Computed effects of nanobody substitutions on predicted binding to a DUF2867 domain-containing protein

The target was a DUF2867 domain-containing protein from unclassified Arcobacter.

Target sequence: MLMNKVNISKTKASQDSLVYNSFNKIDYRDAFKMEYIKDTFQNIDEYAKIYFLSQPTWLRLISMNTISKQKIVDSIKQSNFQIDSNIGSWKIFTRNDKEIVFGDSMGFLDYRFSMRLDKTQTDDIEVSTVIKLNGLMGKYYFAGVRLMHTKFVIISLQNVFNSIK

Starting nanobody (VHH), numbered sequentially along the chain: QVQLQESGGGLVQPGGSLRLSCAASGSISSNSIMGWYRQTPGNQRELVATIRYSGTTNYADSLKGRFTISRENAENTVYLQMNSLKPEDTAIYYCKYRVITSDYGILTYWGQGTQVTVSS

In silico complex, binder last:
């Protein structure tokens, strides 16, 4: 049953987003917003928990280098979403009460992925990606995968919506 | 697995009251949220009210003051008290239950719906 059509908007990260403090030079950035009915999520930690639990095996492998849902569950329990802990391969670099910034480094690029919940008349979800490219290898690698990155982010957001609709 | 049993719908005069109930079977988690949604033909389901295991409630702005959601944790049942009913409240009312299970599932269940009709 379709309650509402999934309405994901491409946008810029909110002006006060922690993601902007990730790198001195940001070579690529994007953000996507999605609106939920008020109180769908208690807080950003609940959104993040649902996000990681909603993804299929192939997406976990591509993004977090693991096929094991149990490893993700264990990571969530051990981290309690605190700074410097990990969810799979994604480290938590910074956070506040409404935003958690995850990320990893692949040598030839560094990335941060922010999950943010603003509680207004709705539950406003914003996810943001910022990338620092390291040398020519980073530039060519990311040029090849840029469109797939955006598709995977959109799919990941759809998966959260479908798990709770 | 959870089953939802809704009851309490029916025909009522404008200004009247109804109390809907929704009993959830199975294990209940502190990570659960229950709620009521309603739908008229040709329209999307809309929020009426939600209540978390903790007792925290939320209401659609237009329904504040007329509708009250409550929860009986011992019976795993949620109630919707609807007062001062108006013809525009006529709809099918659905119970929803969402939980993050101890075995790593995100489970969302909908009831079958109960008809509420407000007419003179």
């Amino acid at each position: 049953m379709l309650m509402n059509k999934v309405n994901i908007s491409k946008t810029k990260a909110s002006q006060d987003s922690l993601v902007y403090n990730s790198f001195n030079k940001i070579d690529y950035r994007d953000a996507f917003k999605m609106e939920y009915i008020k109180d769908t999520f208690q807080n950003i930690d609940e959104y993040a928990k649902i996000y990681f639990l909603s993804q299929p095996t192939w997406l976990r492998l591509i993004s977090m280098n693991t096929i094991s849902k149990q490893k993700i569950v264990d990571s969530i329990k051990q981290s309690n979403f605190q700074i410097d802990s990990n969810i799979g391969s994604w480290k938590i670099f910074t956070r506040n009460d409404k935003e958690i910034v995850f990320g990893d480094s692949m040598g030839f690029l560094d990335y941060r992925f922010s999950m943010r919940l603003d509680k207004t008349q709705t539950d406003d979800i914003e996810v943001s990606t910022v990338i620092k490219l390291n040398g020519l290898m980073g530039k060519y690698y990311f040029a090849g995968v840029r469109l797939m990155h955006t598709k995977f982010v959109i799919i990941s957001l759809q998966n959260v919506f479908n798990s709770i609709k | 697995q959870v089953q939802l049993q809704e009851s309490g719908g029916g025909l009522v005069q404008p200004g009247g009251s109804l109390r809907l109930s929704c009993a959830a079977s199975g294990s209940i988690s502190s990570n659960s949220i229950m709620g009521w949604y309603r739908q008229t033909p040709g329209n999307q389901r809309e929020l009426v009210a939600t209540i978390r295991y903790s007792g925290t409630t939320n209401y659609a702005d237009s329904l504040k003051g007329r509708f009250t959601i409550s929860r009986e944790n011992a019976e795993n049942t949620v109630y919707l008290q609807m007062n001062s009913l108006k013809p525009e409240d006529t709809a099918i009312y659905y119970c929803k239950y969402r939980v993050i299970t101890s075995d790593y599932g995100i489970l969302t269940y909908w009831g079958q719906g109960t008809q509420v009709t407000v007419s003179s």

All structures described here were modelled, and every stated effect on binding rests on a computed interface score, not on an experiment.

Candidate 1. The substitution was I100V, in CDR3 of the binder. The parent was the starting design, whose placement on the target was not reliably resolved, so no contact could be assigned to binder Ile100. If I100V were made, binding of this binder to the target would probably be compromised. The variant's placement was also unresolved. Valine is slightly smaller than isoleucine and equally nonpolar, and no contacts were available to explain the loss. The starting design remained the parent.

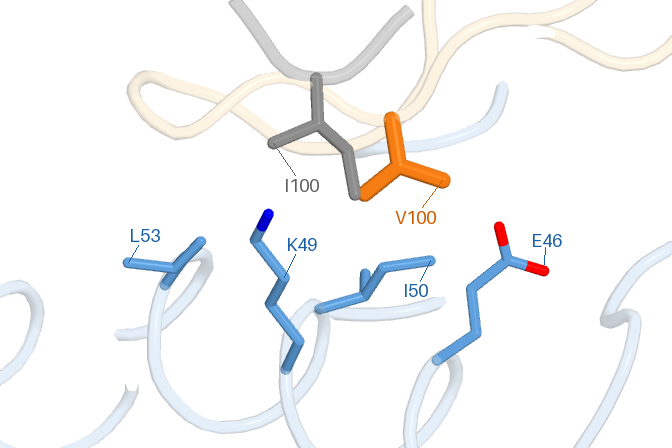
Close-up of I100V near target residues Glu46, Lys49, Ile50 and Leu53, with the old side chain in gray, the new one in orange and the target's residues in blue. The close-ups each come from a single predicted structure, whose polar contacts are dashed; the text goes by what most predictions agree on, which may be fewer bonds.

Candidate 2. The substitution was T108Y, near the end of CDR3. The contacts of Thr108 in the parent were likewise undefined. In the modelled T108Y variant, the interaction with the target was weakened. No dependable contact emerged for Tyr108. Tyrosine is much larger than threonine, and its bulk may have been poorly accommodated. The parent was unchanged.

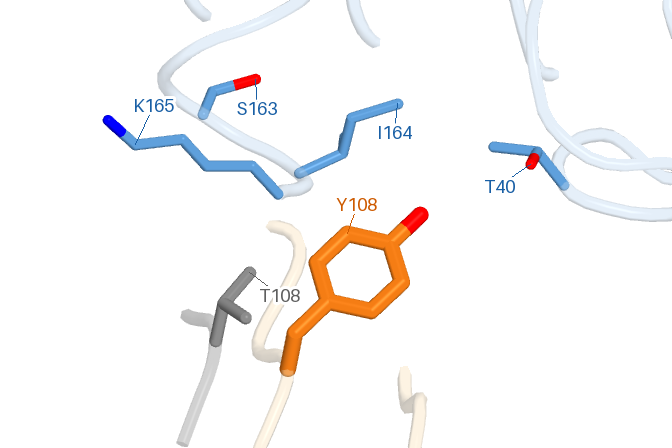
Close-up of T108Y with target residues Thr40, Ser163, Ile164 and Lys165.

Candidate 3. The substitution was I100L, again in CDR3 and again from the starting design, in which the surroundings of Ile100 were uncertain. The binder edited by I100L was predicted to bind the target less strongly. Leucine matches isoleucine in size and polarity and differs only in where its chain branches, so side-chain shape may matter here; the unresolved model could not confirm this. The parent was retained.

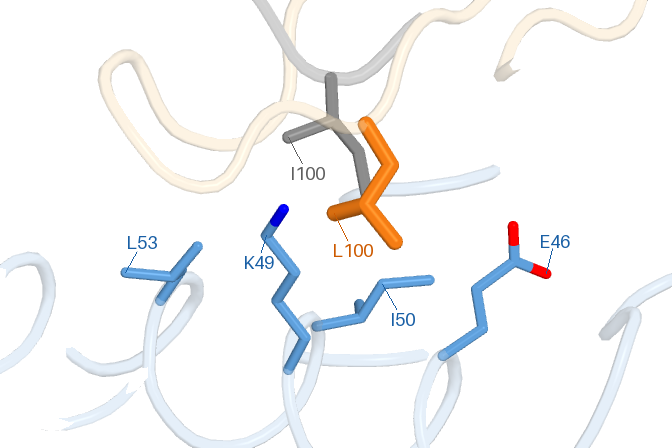
Close-up of I100L with target residues Glu46, Lys49, Ile50 and Leu53.

Candidate 4. The substitution was I33R, in CDR1, where the parent model gave no trustworthy contacts for Ile33. If I33R were made, binding of this binder to the target would be expected to be compromised. Arg33 could not be placed with confidence either. The change exchanged a nonpolar side chain for a longer, positively charged one, which may have been unfavorable at this position. The starting design stayed as the parent.

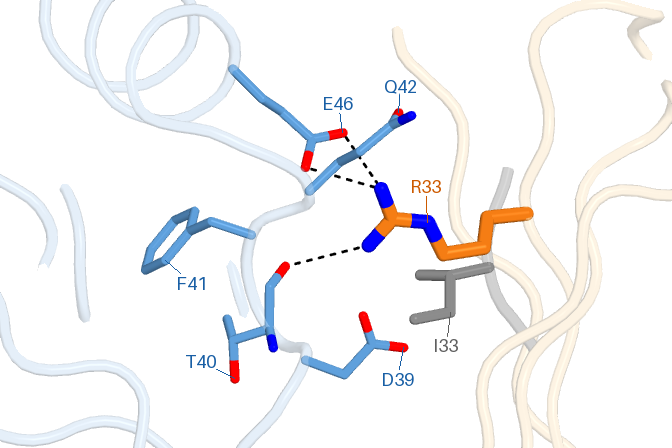
Close-up of I33R with target residues Asp39, Thr40, Phe41, Gln42 and Glu46.

Candidate 5. The substitution was Y104E, in CDR3. What Tyr104 touched in the parent was not established. In the Y104E variant, the interaction with the target was predicted to be weakened. Glu104 had no reliable placement. A large aromatic side chain had been replaced by a smaller, negatively charged one, and the loss of nonpolar surface may have contributed. The parent did not change.

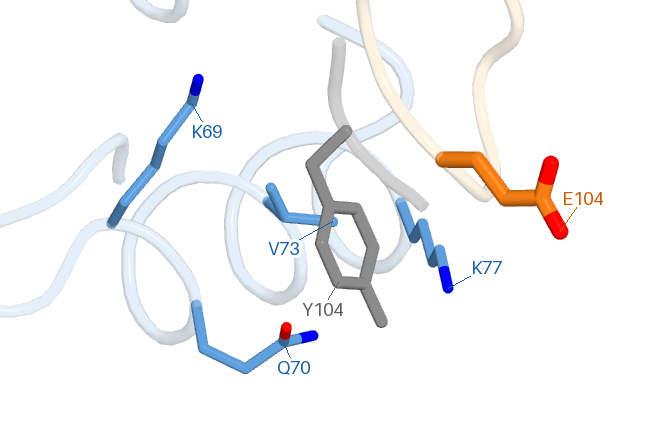
Close-up of Y104E with target residues Lys69, Gln70, Val73 and Lys77.

Candidate 6. Three substitutions were made together: N58H in CDR2, and V99T and G105W in CDR3. None of the three original residues had a definable contact in the parent. The binder edited by N58H, V99T and G105W was predicted to bind the target much more strongly, and it became the new parent. Its model was resolved well enough to assign contacts: His58 lay against target Lys38 and Trp105 against target Lys69, while Thr99 made no lasting contact. Both histidine and tryptophan offer more ring surface than the residues they replaced, which may have helped, but the three effects could not be separated.

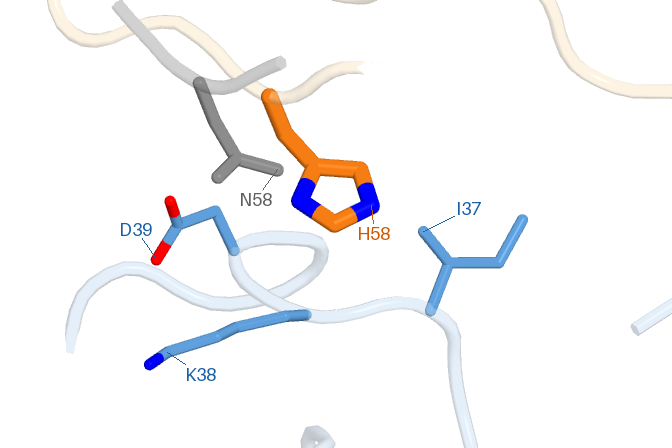
Close-up of N58H with target residues Ile37, Lys38 and Asp39.

Candidate 7. Three CDR3 substitutions were combined: K96R, Y104P and I106V. In the parent, the Lys96 side chain hydrogen-bonded to the backbone of target Ile164, Tyr104 packed against Lys49, Leu53, Val73 and Lys77, and Ile106 packed against Ile50, Leu53 and Ser163. If K96R, Y104P and I106V were made, binding of this binder to the target would probably be severely compromised. None of the three new residues retained a well-defined contact. Proline and valine are both smaller than the residues they replaced, so reduced packing was a plausible cause, although the share of each substitution was unknown. The candidate 6 design remained the parent.

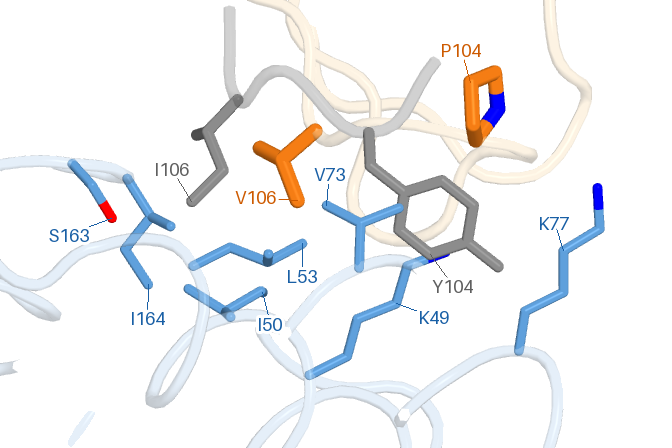
Close-up of Y104P and I106V with target residues Lys49, Ile50, Leu53, Val73, Lys77, Ser163 and Ile164.

Candidate 8. The substitution was Y104M, in CDR3. Tyr104 of the parent rested on target Lys49, Leu53, Val73 and Lys77. In the Y104M variant, the interaction with the target was predicted to be strengthened, and this design became the parent. Met104 packed against the same four target residues, and the backbone of binder Ser102 gained a hydrogen bond to target Lys77. Methionine is nonpolar and lacks the tyrosine hydroxyl, which may have suited this contact, but the packing list itself did not account for the gain.

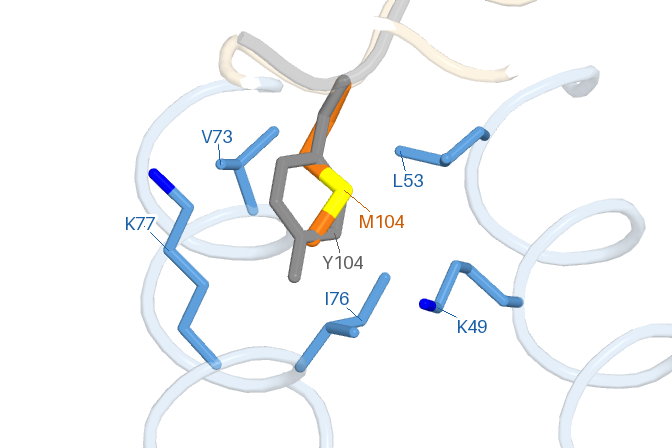
Close-up of Y104M with target residues Lys49, Leu53, Val73, Ile76 and Lys77.

Candidate 9. The substitution was T50H, in CDR2. In the parent, Thr50 made only a marginal contact with target Asp39. The binder edited by T50H was predicted to bind the target much more strongly, and it replaced the parent. His50 packed against target Ile37, and its side chain hydrogen-bonded to the backbone of Lys38. Elsewhere on the binder, Arg45 now packed against Met3, Thr56 against Asp39 and His58 against Ile37, while the Ser102 bond to Lys77 was lost. The larger, polar ring of histidine probably allowed both packing and hydrogen bonding where threonine had reached little.

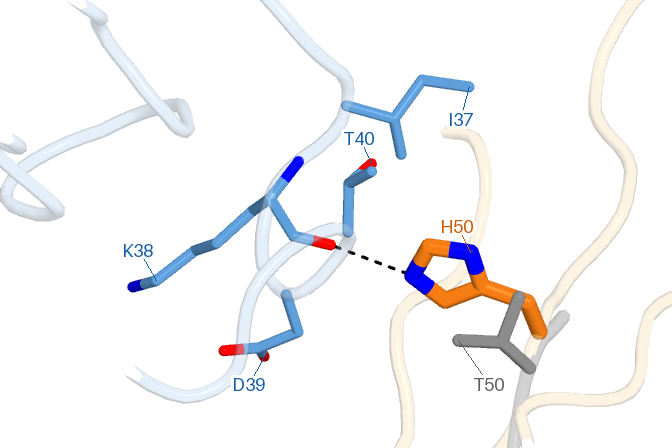
Close-up of T50H with target residues Ile37, Lys38, Asp39 and Thr40.

Candidate 10. Three substitutions were combined: R52S in CDR2, with M104Y and W105I in CDR3. In the parent, the Arg52 side chain hydrogen-bonded to the backbone of target Asp39 and Thr40, packed against Gln42 and formed a salt bridge with Glu46. Met104 packed against Lys49, Leu53, Val73 and Lys77, and Trp105 lightly touched Lys69. If R52S, M104Y and W105I were made, binding of this binder to the target would be expected to be severely compromised. No dependable contact remained at the three positions. Serine has no charge with which to pair with Glu46, a likely contributor, but the combination did not isolate it. The candidate 9 design was kept as the parent.

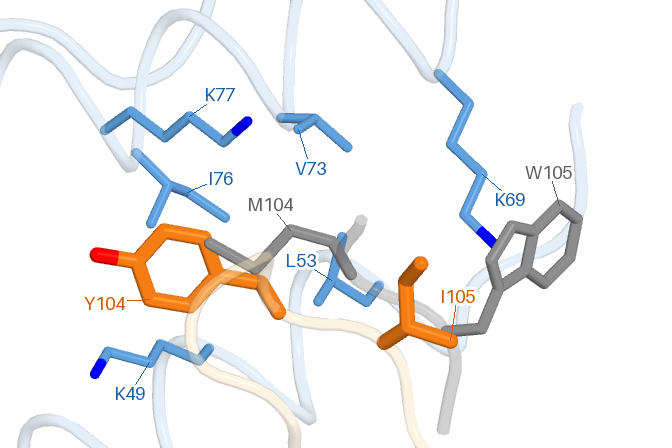
Close-up of M104Y and W105I with target residues Lys49, Leu53, Lys69, Val73, Ile76 and Lys77.

Candidate 11. The substitutions were I33M in CDR1, and I100L and T108G in CDR3. In the parent, Ile33 lightly touched target Asp39 and Thr40, Ile100 packed against Lys49 and Ile50, and Thr108 packed against Ile164 while its side chain hydrogen-bonded to the backbone of Ser163. In the I33M, I100L and T108G variant, the interaction with the target was predicted to be greatly weakened. Met33 kept its light contacts, Leu100 kept Lys49 but not Ile50, and Gly108 held no stable contact. The Lys96 side chain bonded to the backbone of Lys165, whereas packing of Gln44 on Leu2, Arg45 on Met3 and Thr56 on Asp39 disappeared. Glycine has no side chain to replace the threonine contacts, a probable part of the loss, though not a separable one. The parent was unchanged.

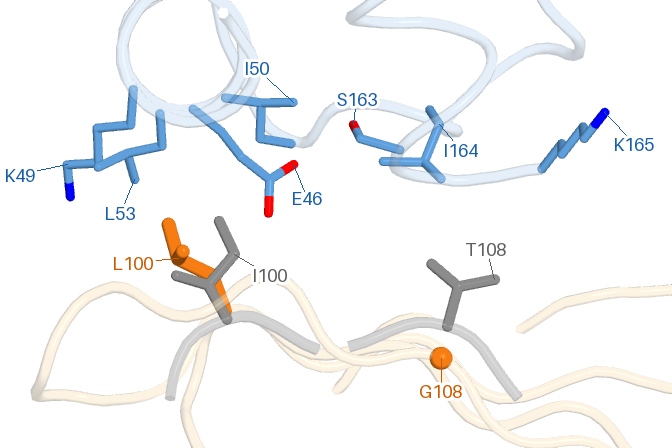
Close-up of I100L and T108G with target residues Glu46, Lys49, Ile50, Leu53, Ser163, Ile164 and Lys165.

Candidate 12. R52T and H58G in CDR2 were combined with S102R in CDR3. Arg52 of the parent bonded to the backbone of target Asp39 and Thr40, packed against Gln42 and paired with Glu46; His58 packed against Ile37 and Lys38; Ser102 lightly touched Lys77. The binder edited by R52T, H58G and S102R was predicted to bind the target far less strongly. None of the new residues could be placed reliably. Removal of the positive charge facing Glu46 and of the histidine ring may both have contributed, and neither effect was isolated. The parent was retained.

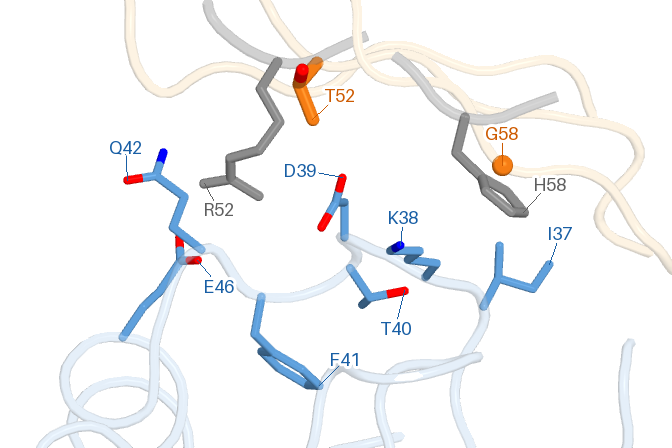
Close-up of R52T and H58G with target residues Ile37, Lys38, Asp39, Thr40, Phe41, Gln42 and Glu46.

Candidate 13. The substitution was M104I, in CDR3. Met104 of the parent packed against target Lys49, Leu53, Val73 and Lys77. If M104I were made, binding of this binder to the target would probably be severely compromised. Ile104 packed only against Val73, although binder Asp103 gained a salt bridge with target Lys49. Isoleucine is nonpolar like methionine but has a shorter, branched chain, which may explain the reduced packing. The new salt bridge did not offset the predicted loss. The parent stayed in place.

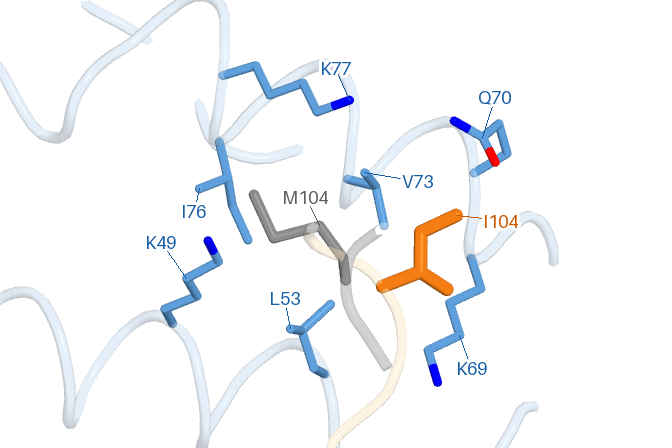
Close-up of M104I with target residues Lys49, Leu53, Lys69, Gln70, Val73, Ile76 and Lys77.

Candidate 14. The substitution was I100R, in CDR3. In the parent, Ile100 packed against target Lys49 and Ile50. In the I100R variant, the interaction with the target was predicted to be greatly weakened. Arg100 had no reliable placement. The substitution brought a positive charge to a position that had adjoined a lysine and a nonpolar residue, so charge repulsion and lost nonpolar packing were both plausible causes. The parent did not change.

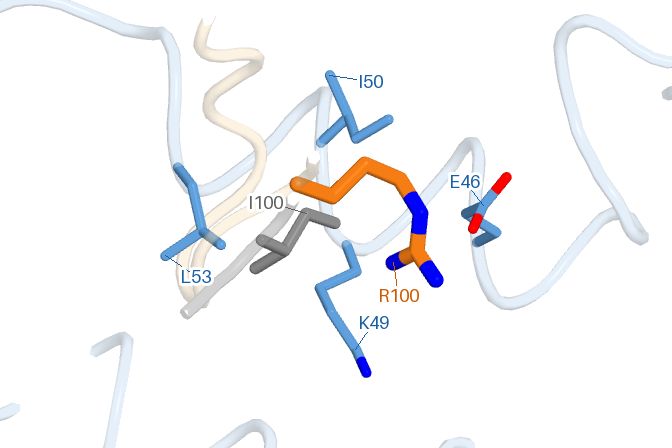
Close-up of I100R, laid onto the earlier design's pose, with target residues Glu46, Lys49, Ile50 and Leu53.

Candidate 15. The substitution was I106A, in CDR3. Ile106 of the parent packed against target Ile50, Leu53, Ser54 and Ser163. The binder edited by I106A was predicted to bind the target far less strongly. Ala106 kept no stable contact with any of the four. Alanine is nonpolar but much smaller, and the loss of side-chain bulk was the likely reason. The parent was retained.

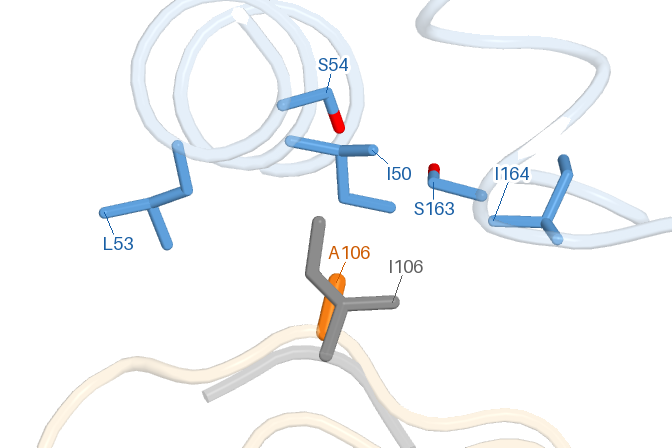
Close-up of I106A with target residues Ile50, Leu53, Ser54, Ser163 and Ile164.

Candidate 16. The substitution was I100S, in CDR3, where Ile100 of the parent packed against target Lys49 and Ile50. If I100S were made, binding of this binder to the target would be expected to be severely compromised. Ser100 made only a slight contact with Lys49. Met104 gained packing on Ile76, but Gln44 lost Leu2 and Ile106 lost Ser54. Serine is smaller and more polar than isoleucine, which probably left the nonpolar surface of Ile50 without a partner. The parent was unchanged.

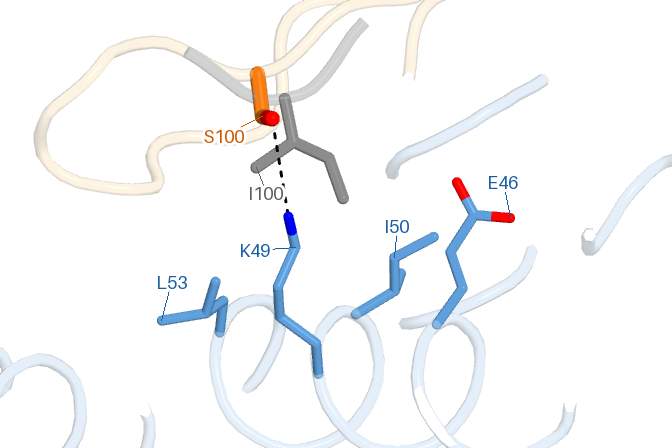
Close-up of I100S with target residues Glu46, Lys49, Ile50 and Leu53.

Candidate 17. H50T and R52T in CDR2 were combined with T108N in CDR3. In the parent, His50 packed against target Ile37 and bonded to the backbone of Lys38; Arg52 bonded to the backbone of Asp39 and Thr40, packed against Gln42 and paired with Glu46; Thr108 bonded to the backbone of Ser163 and packed against Ile164. In the H50T, R52T and T108N variant, the interaction with the target was predicted to be greatly weakened. No contact at these positions could be assigned with confidence. Threonine at position 52 lacks the charge needed to pair with Glu46, a probable contributor among three inseparable changes. The parent remained in place.

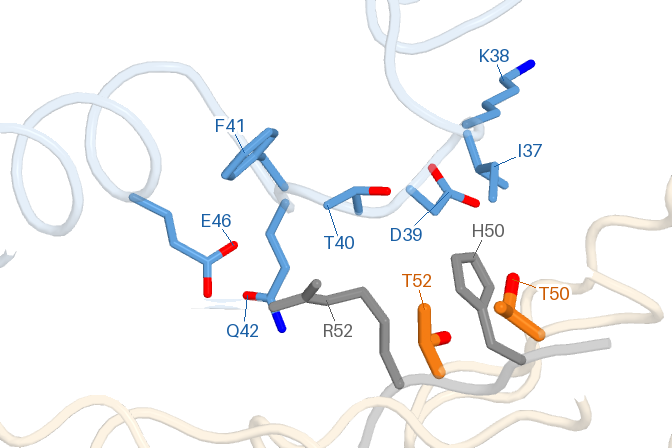
Close-up of H50T and R52T with target residues Ile37, Lys38, Asp39, Thr40, Phe41, Gln42 and Glu46.

Candidate 18. The substitution was R52Y, in CDR2. Arg52 of the parent bonded to the backbone of target Asp39 and Thr40, packed against Gln42 and formed a salt bridge with Glu46. The binder edited by R52Y was predicted to bind the target far less strongly. Tyr52 was modelled with hydrogen bonds to the backbone of Asp39, Thr40, Phe41 and Gln42 and to Glu46, and it packed against Asp39 and Gln42. However, Arg45 lost Met3, His50 lost Ile37 and Thr56 lost Asp39. Tyrosine is neutral and could not preserve the salt bridge, which, with the lost neighboring contacts, may have outweighed the added hydrogen bonds. The parent was not replaced.

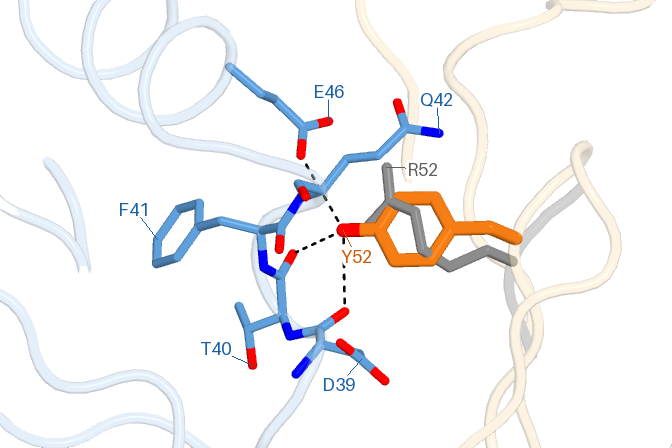
Close-up of R52Y with target residues Asp39, Thr40, Phe41, Gln42 and Glu46.

The best design overall was therefore that of candidate 9, which carried T50H, N58H, V99T, Y104M and G105W relative to the starting design and was predicted to bind much more strongly than it.

Final binder sequence: QVQLQESGGGLVQPGGSLRLSCAASGSISSNSIMGWYRQTPGNQRELVAHIRYSGTTHYADSLKGRFTISRENAENTVYLQMNSLKPEDTAIYYCKYRTITSDMWILTYWGQGTQVTVSS

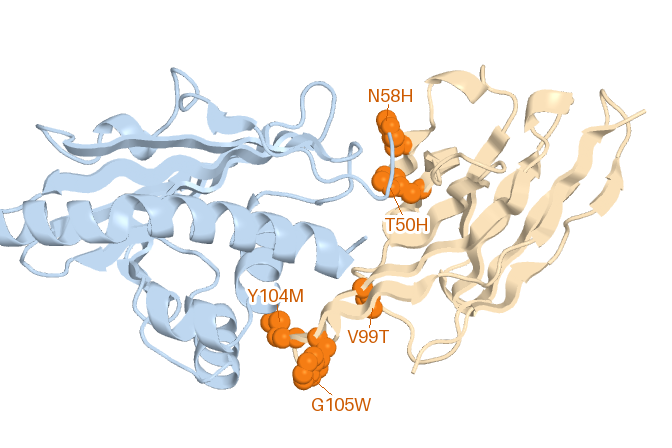
The whole final complex, with the target in pale blue, the binder in pale orange and the side chains that differ from the starting design as orange spheres.

For this target, the predictions favored a binder that combined nonpolar CDR3 packing with polar and charged CDR2 contacts. Against the target helices, position 100 favored isoleucine: valine, leucine, arginine and serine were each predicted to be worse when tested alone. Position 104 favored methionine, with tyrosine a weaker alternative and isoleucine much poorer. Position 106 needed a bulky nonpolar side chain; alanine was strongly disfavored, and valine appeared only in a losing combination.

Along the target loop from Ile37 to Gln42, histidine at position 50 was clearly preferred to threonine. Arginine at position 52 appeared to be needed for its charge opposite Glu46, since tyrosine alone was much worse despite its hydrogen bonds, and serine and threonine occurred only in combinations that failed in prediction. Histidine at position 58 packed on Ile37 and Lys38, but its individual value was not isolated, nor was that of Trp105 or Thr99.

Near the end of the target chain, Thr108 was best retained for its contacts with Ser163 and Ile164. Tyrosine there was predicted to be worse in the starting design, while glycine and asparagine were tested only alongside other changes. Lys96 and Arg98 also made polar contacts in this region, but Lys96 was changed only in combination and Arg98 not at all. Overall, the predictions advised against small or charged residues at position 100, shortened side chains at position 106 and loss of the positive charge at position 52.